Biochemist: The target is a DUF3501 family protein from Pseudomonadota: MNTTTNKLTPQSLWTLEHYAKVRNKFREEMIKHKKNRMVRLGENLTLHFEDVETIKYQVQEILRIEKTFEEEGILEELEAYNPLIPDGSNFKCTMMIEYPNE

The starting binder is an antibody Fv: VH: QVQLVQSGAEVKKPGASVKVSCKASGYSSIPHLNHWVRQAPGQGLEWMGYIGSLTARTKYAQNFQDRVTMTRDTSISTAYMELSRLRSDDTAVYYCARIYVFGETSSMQYWGQGTTVTVSS VL: DIVMSQSPSSLSASVGDRVTITCKSSQSLEYKYGGDQLLAWYQQKPGKSPKLLIYWAPSLQSGVPDRFSGSGSGTDFTLTISSLQPEDFATYYCQQFFEGYTFGQGTKLEIK

Co-folded model of the target and the binder:
């Protein structure tokens, strides 16, 4: 078995080369995954609960945008993002508030 | 629709500092990069840098690296840009803009209304 | 740093004209893995904030009229307005986001 980890390592990530090949499918799956972790509160408020997969997606996208391929830079990003992963005793979520166009 | 509202116009003397705020209407913690872009009178757009909403990591344009500080307060959905040691050629309109990390465009889709900063002796 | 050069600096045209604005980067904006072109176009009217028109070189932002189109790859990019409308008189900026987020110097489109 694989143990569920509350931290990402460089080995948890695809290389930028591999990510480019899988990105479209991974994003489609993440959109579906995030719907299962979304709670709407009325018309204007949405909560998105984070897990290791949603944080991995954020990291992969940031590394892609910044073209970060060196291990040192990857570790810096992971150090910044890993605290956002739930540790099994808490919840981490992103709040989105939208207002209608008027 | 996210609306970005910036602090009001500022008049400063050379050597002073200015701090401009950018607040999203309502509350939003959707991962984003809060960018700052300025435009001197009659001139083009000049990118200054960004701060990440989730991690507070910053990236500054080389020309501003020694004078700019970007911060944010997630509890009030507000980003700040402070420019120090002002000169007369820092007179400009300062815009905040957002790129949403998971957005389709990876581009500056949302912009504040701009803050005019005038630096004169 | 990547330098972005737009041409022309200004342009006079009439309603109904087809206009083309070019943007050239000092290095390729093609993402090594997958071929995406990391270039965007913005429109700015006097006294207003910029508005995103085109992203990833050819992709049209939602709500932007289809008379706007983008093309190009590598170092050479164009924005085309197929039939100029009165509301299109503005300044247009290209922007690379390959490394940093630098803008071209702008192209001012004026009524002839």
């Amino acid at each position: 078995m694989n143990t569920t980890t509350n931290k990402l390592t460089p080995q948890s990530l695809w290389t930028l080369e591999h990510y480019a090949k899988v990105r479209n499918k991974f994003r489609e799956e993440m959109i579906k995954h995030k719907k299962n972790r979304m709670v709407r509160l009325g018309e204007n408020l949405t909560l998105h609960f984070e897990d290791v997969e949603t944080i991995k997606y954020q990291v992969q996208e940031i590394l892609r945008i910044e073209k970060t391929f060196e291990e040192e830079g990857i570790l810096e990003e992971l150090e910044a993002y890993n605290p956002l992963i739930p540790d099994g005793s808490n919840f981490k979520c992103t709040m989105m508030i939208e207002y209608p166009n008027e | 629709q996210v609306q970005l509202v910036q602090s009001g116009a500022e008049v400063k003397k050379p050597g002073a500092s200015v701090k401009v705020s950018c607040k999203a209407s309502g509350y939003s913690s959707i991962p984003h990069l809060n960018h700052w872009v300025r435009q001197a009178p009659g001139q083009g757009l000049e990118w200054m840098g960004y701060i990440g909403s989730l991690t507070a990591r910053t990236k500054y344009a080389q020309n501003f690296q020694d004078r700019v500080t970007m911060t944010r307060d997630t509890s009030i959905s507000t980003a700040y840009m402070e420019l120090s040691r002002l000169r007369s050629d820092d007179t400009a309109v300062y815009y905040c803009a957002r790129i949403y990390v998971f957005g389709e465009t990876s581009s500056m889709q949302y912009w504040g209304q701009g803050t005019t900063v005038t630096v004169s002796s | 740093d990547i330098v972005m050069s737009q041409s022309p600096s200004s342009l006079s045209a009439s309603v109904g004209d087809r206009v083309t604005i070019t943007c050239k980067s000092s290095q390729s904006l093609e993402y090594k893995y997958g071929g995406d072109q990391l270039l965007a176009w913005y429109q700015q009217k006097p006294g207003k904030s910029p508005k995103l028109l085109i992203y990833w070189a050819p992709s049209l932002q939602s709500g932007v009229p289809d008379r706007f189109s983008g093309s190009g790859s590598g170092t050479d990019f164009t924005l085309t307005i197929s039939s100029l409308q009165p509301e299109d008189f503005a300044t247009y900026y290209c922007q690379q986001f390959f490394e940093g987020y630098t803008f071209g110097q702008g192209t001012k489109l004026e009524i002839k």

Where do they meet?

Structural biologist: The structures are computed, and each effect on binding is a judgment of a predicted interface, not a measurement. Numbering runs sequentially along each chain, and I call binder residues heavy or light.

In CDR-H1, heavy Tyr27 and Ser29 pair backbone to backbone with a target strand at Ile97 and Met95. CDR-H2 faces an acidic helical surface bearing target Glu66, Glu76 and Glu77. In CDR-H3, heavy Val101 rests against target Ile62, and heavy Phe102 against target Tyr57 and Gln58. The light chain gathers around target Lys67 and reaches Leu16 and Glu17.

Biochemist: Call the best design so far the incumbent. Which binds more strongly, the start or the mutant with heavy tyrosine 50 to tryptophan?

Structural biologist: The start is predicted to bind more strongly. Heavy Tyr50, in CDR-H2, lies against target Glu66 and hydrogen-bonds to it. Tryptophan is bulkier and lacks the hydroxyl, so it may fit poorly, but the mutant cannot be placed reliably enough to say what it touches.

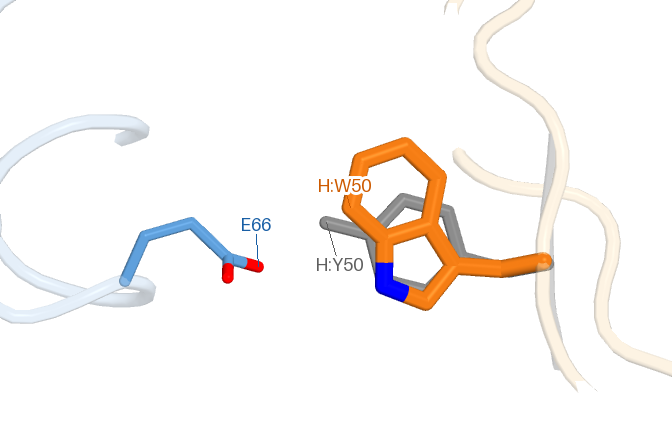
Heavy tyrosine 50 to tryptophan, overlaid on the earlier pose, with the old side chain gray, the new one orange and target Glu66 blue. These views use one predicted model apiece and draw its polar contacts as dashes; a bond that most other predictions lack is treated as absent in the text.

Biochemist: Does heavy serine 28 to threonine make binding tighter or looser?

Structural biologist: Neither; predicted binding is about the same. Either residue at this CDR-H1 position only grazes target Met96 and Ile97, so the extra methyl group seems to find little to do.

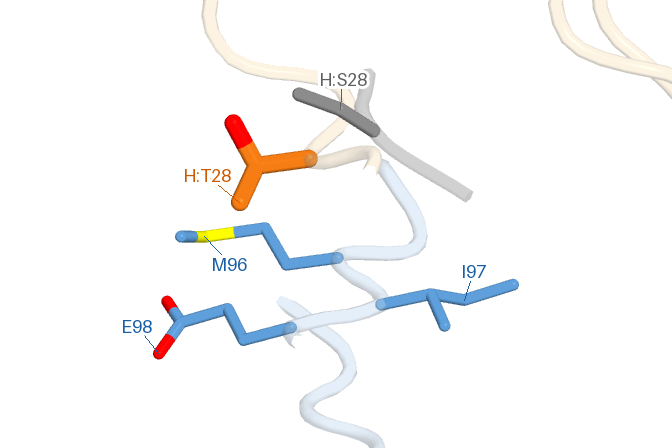
Heavy serine 28 to threonine near target Met96, Ile97 and Glu98, with the old binder overlaid on the new pose.

Biochemist: What is the likely effect of heavy leucine 54 to isoleucine?

Structural biologist: No real change is predicted. In CDR-H2, leucine brushes target Gln58, Tyr81 and Leu84, while isoleucine settles against Tyr81. Target Glu66 also switches its salt bridge from heavy Lys59 to heavy Arg57. It looks like an even exchange.

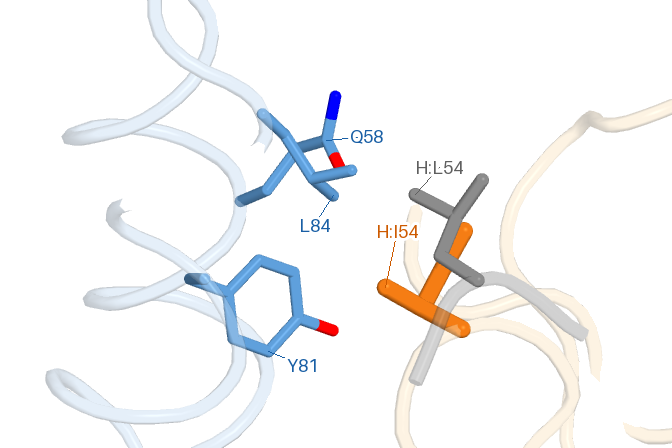
Heavy leucine 54 to isoleucine, with target Gln58, Tyr81 and Leu84.

Biochemist: Is heavy proline 31 to glutamine an upgrade?

Structural biologist: No, it is a sideways move in the predictions. Proline, in CDR-H1, hardly reaches target Gln58. Glutamine leans on target Tyr81 and hydrogen-bonds to it, and heavy Leu54 meets that ring too, while heavy Arg57 leaves target Ala80. An added hydrogen bond need not pay, perhaps because its partners must give up water.

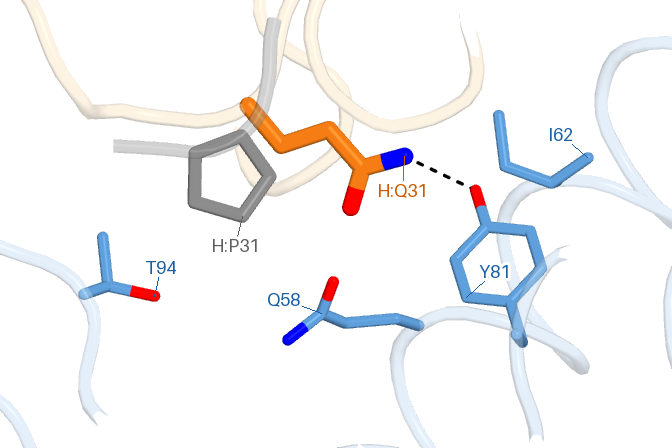
Heavy proline 31 to glutamine, with target Gln58, Ile62, Tyr81 and Thr94.

Biochemist: How does light tyrosine 33 to glutamate rank against the incumbent?

Structural biologist: They look equivalent as modelled. The CDR-L1 tyrosine rests on target Leu16 and Glu17, whereas glutamate finds no lasting partner. The pose shifts: heavy Val2 and Ser28 reach target Met96, while heavy Tyr50 loses its hydrogen bond and heavy Thr55 its packing. The gains may offset the losses.

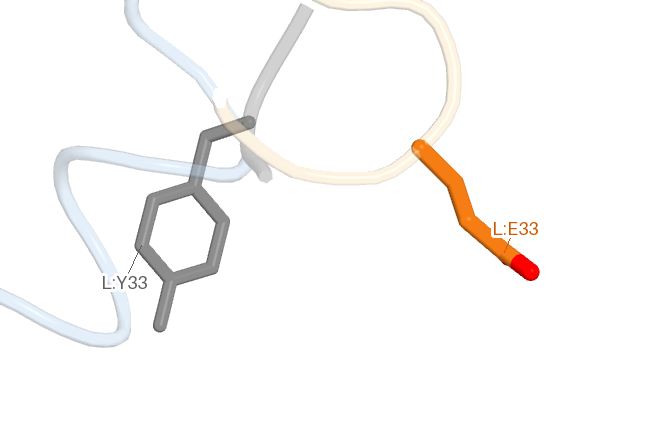
Light tyrosine 33 to glutamate, with the old binder overlaid on the new pose and no target residue near enough to draw.

Biochemist: With heavy serine 106 to aspartate, is binding tighter or looser?

Structural biologist: Tighter, by prediction, so this mutant becomes the incumbent. The CDR-H3 serine has no stable contact with the target, but aspartate forms a salt bridge with target Arg64. Pairing with that positive charge plausibly outweighs losing the heavy Lys59 bridge to target Glu66 and the heavy Arg57 contact with target Ala80.

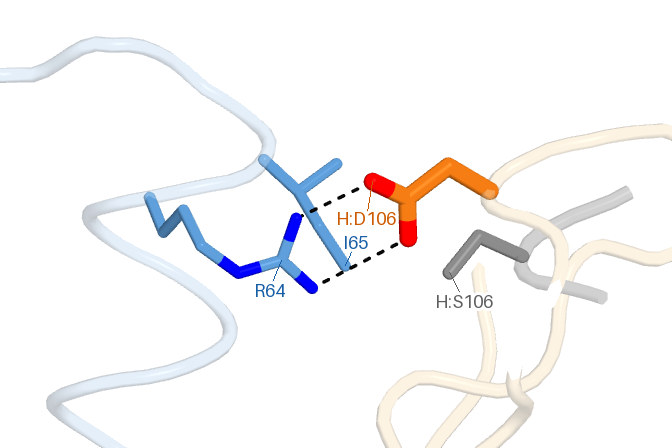
Heavy serine 106 to aspartate, with target Arg64 and Ile65.

Biochemist: What should I expect from heavy serine 28 to tyrosine?

Structural biologist: Little change in computed binding. Serine skims target Met95 and Met96, and even the large ring only skims Met95, Ile97 and Glu98. Heavy Ser29 loses its backbone pairing with target Met95, while heavy Thr55 meets target Glu77. As with threonine, the side chain seems peripheral.

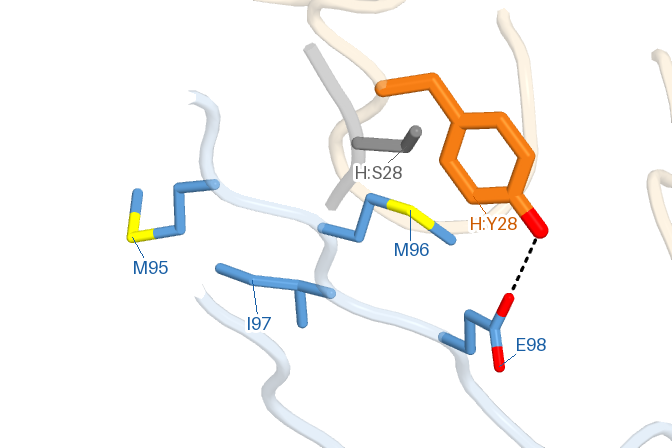
Heavy serine 28 to tyrosine, beside target Met95 through Glu98.

Biochemist: Does heavy glycine 26 to leucine improve on the incumbent?

Structural biologist: No, the two are predicted to be level. Glycine, in CDR-H1, sits at the fringe of target Ile97 and Tyr99, and leucine adds packing against Met96 and Glu98. Among other shifts, the heavy Ser29 side chain loses its hydrogen bond to the target Met95 backbone, which may cancel the benefit.

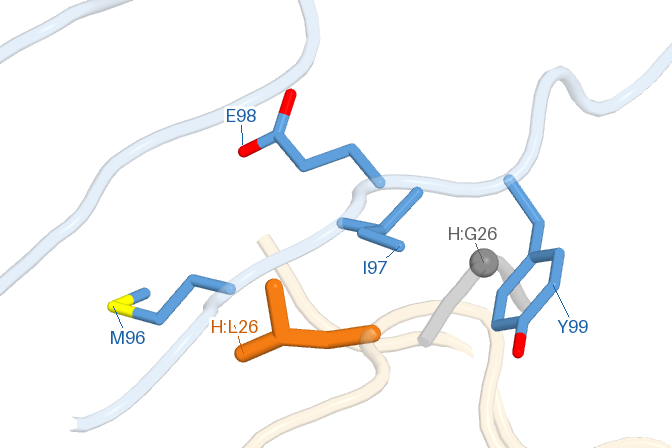
Heavy glycine 26 to leucine beside target Met96 through Tyr99, with the old binder overlaid on the new pose.

Biochemist: Which is stronger, the incumbent or heavy arginine 57 to histidine?

Structural biologist: Neither has a predicted edge. This CDR-H2 arginine forms salt bridges with target Glu66 and Glu77. The shorter, mostly neutral histidine instead sits against Glu66 and hydrogen-bonds to it. Those bridges appear replaceable, at least by another polar contact.

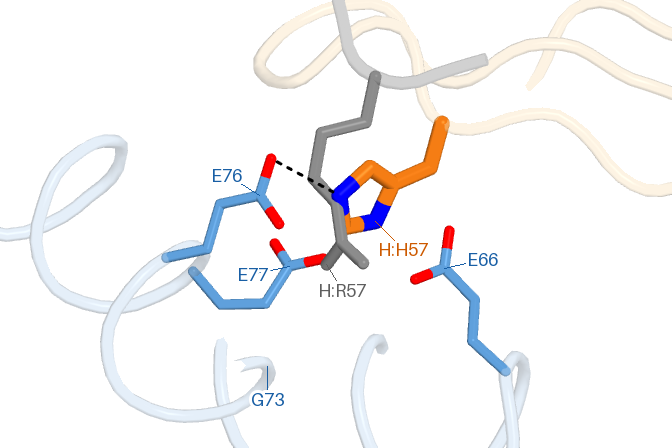
Heavy arginine 57 to histidine, with target Glu66, Gly73, Glu76 and Glu77.

Biochemist: Does light tyrosine 33 to isoleucine tighten or loosen binding?

Structural biologist: It is predicted to loosen it. The tyrosine here covers target Leu16, Glu17 and Phe69, and isoleucine keeps no consistent contact. Lost ring packing is a plausible cause. Glutamate gives up that packing without a penalty, but it comes with a shifted pose and new contacts that isoleucine lacks.

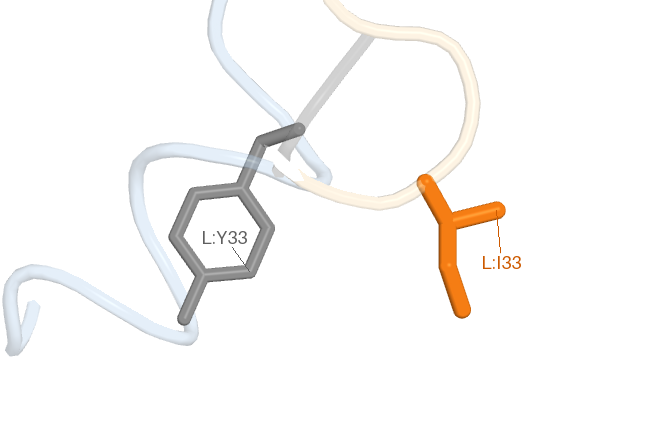
Light tyrosine 33 to isoleucine, with the old binder overlaid on the new pose and no target residue within drawing range.

Biochemist: What is heavy tyrosine 50 to valine likely to do?

Structural biologist: A loss in binding is expected. Tyrosine hydrogen-bonds to target Glu66, while the short, nonpolar valine has no firm hold on the target. Since tryptophan also fares worse, tyrosine's particular size and polar tip may suit this spot.

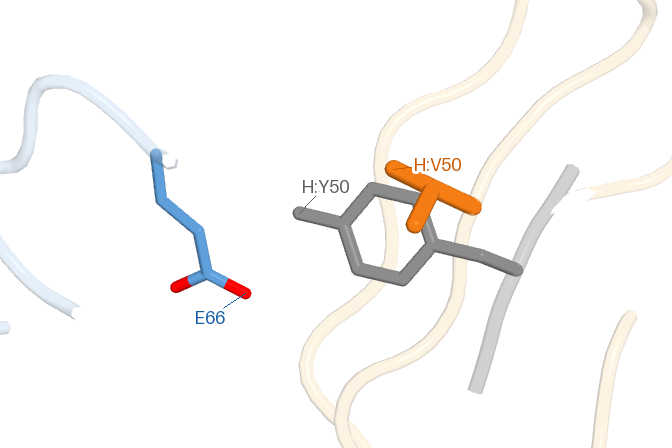
Heavy tyrosine 50 to valine, with target Glu66.

Biochemist: Is heavy phenylalanine 102 to isoleucine a step up?

Structural biologist: Yes, it is a predicted upgrade, and it joins heavy Asp106 in the incumbent. Both CDR-H3 side chains nestle against target Tyr57, Gln58 and Glu61. A backbone hydrogen bond to target Arg27 disappears, and heavy Ile30 gains contact with target Thr94. The smaller, branched residue may fit the helix more comfortably, though the contacts don't settle why.

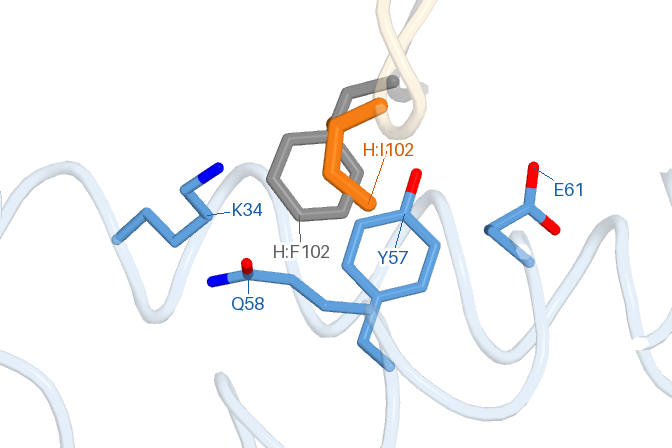
Heavy phenylalanine 102 to isoleucine, with target Lys34, Tyr57, Gln58 and Glu61.

Biochemist: How does heavy leucine 54 to lysine compare with that incumbent?

Structural biologist: Their computed binding looks equivalent. Leucine now lies across target Ala80, Tyr81 and Leu84, and lysine retains only Tyr81. Its hydrocarbon stem can probably stand in against that ring, much as isoleucine does.

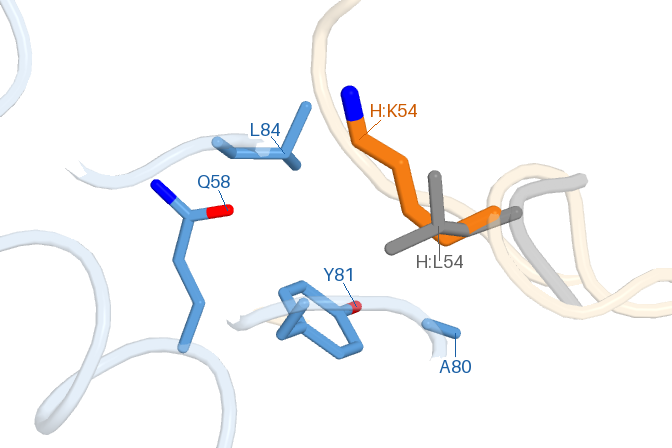
Heavy leucine 54 to lysine, with target Gln58, Ala80, Tyr81 and Leu84.

Biochemist: Is the mutant with heavy serine 29 to isoleucine a tighter or looser binder?

Structural biologist: Far looser, the prediction says. Serine holds the target Met95 backbone through its own backbone and its hydroxyl. Isoleucine gives up those bonds and touches target Thr94 instead. Heavy Tyr27 also loses its pairing and packing with target Ile97, and heavy Ile30 leaves target Met96. I infer that a bulky, branched side chain disrupts the whole strand pairing.

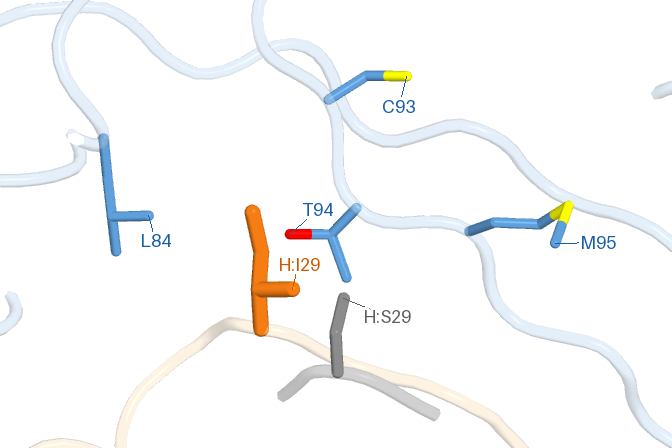
Heavy serine 29 to isoleucine, with target Leu84, Cys93, Thr94 and Met95.

Biochemist: What is the likely result of heavy valine 101 to isoleucine?

Structural biologist: Essentially no change in modelled binding. Valine contacts target Gln58, Glu61 and Ile62, and isoleucine contacts Glu61, Ile62 and Ile65. The extra carbon seems merely to move the packing along the helix.

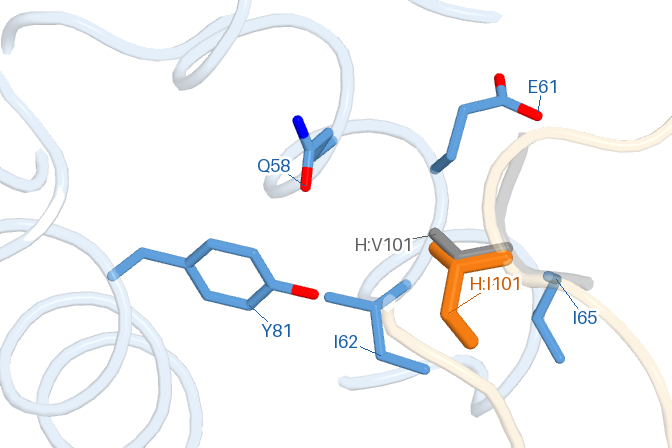
Heavy valine 101 to isoleucine, with target Gln58, Glu61, Ile62 and Ile65.

Biochemist: Is heavy threonine 55 to serine an upgrade on the incumbent?

Structural biologist: Yes, it is predicted to be, and the substitution is kept. In CDR-H2, threonine only brushes target Glu77 and Ala80, whereas serine hydrogen-bonds to Glu77. Heavy Arg57 gains a hydrogen bond to target Thr68 and packing against Gly73. Dropping the methyl may let the loop sit better. The gain comes despite lost hydrogen bonds from heavy Tyr50 to target Glu66 and from the light Phe98 backbone to target Lys67.

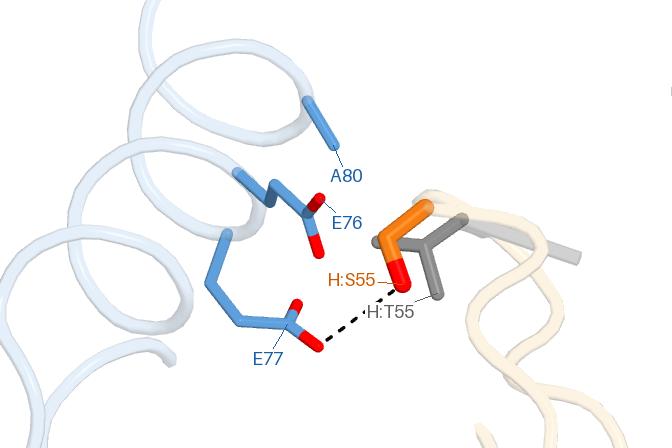
Heavy threonine 55 to serine, with target Glu76, Glu77 and Ala80.

Biochemist: Which design comes out best overall?

Structural biologist: The one combining heavy serine 106 to aspartate, heavy phenylalanine 102 to isoleucine and heavy threonine 55 to serine. It is predicted to bind far better than the start, and its interface is modelled with confidence.

Its sequence is: VH: QVQLVQSGAEVKKPGASVKVSCKASGYSSIPHLNHWVRQAPGQGLEWMGYIGSLSARTKYAQNFQDRVTMTRDTSISTAYMELSRLRSDDTAVYYCARIYVIGETDSMQYWGQGTTVTVSS VL: DIVMSQSPSSLSASVGDRVTITCKSSQSLEYKYGGDQLLAWYQQKPGKSPKLLIYWAPSLQSGVPDRFSGSGSGTDFTLTISSLQPEDFATYYCQQFFEGYTFGQGTKLEIK

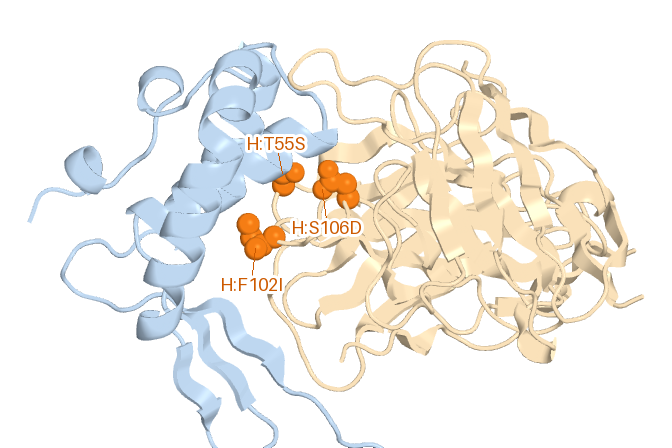
The whole final complex, with the target pale blue, the binder pale orange and the side chains that differ from the start as orange spheres.

Biochemist: So what does this target want from a binder?

Structural biologist: The predictions favor a CDR-H1 that pairs with the target strand from Met95 to Ile97, using heavy Tyr27 and a small, hydrogen-bonding serine at heavy 29. Against the target helix from Tyr57 to Ile62, they favor branched hydrophobic residues: valine or isoleucine at heavy 101, and isoleucine over phenylalanine at heavy 102.

Around that packing, they favor matched polar partners, with aspartate at heavy 106 for target Arg64 and serine at heavy 55 for target Glu77. The final model also has heavy Glu104 bridging to target Arg27, and light Tyr31 and Phe97 holding target Lys67, though no mutant tests those positions. Heavy 26, 28, 31, 54 and 57 tolerate the substitutions tried without gaining from them.

The predictions argue most strongly against isoleucine's bulk at heavy 29. They also prefer tyrosine to isoleucine at light 33, and to tryptophan or valine at heavy 50. That last preference may rest on shape as well as hydrogen bonding, since the best design keeps the ring without its bond to target Glu66.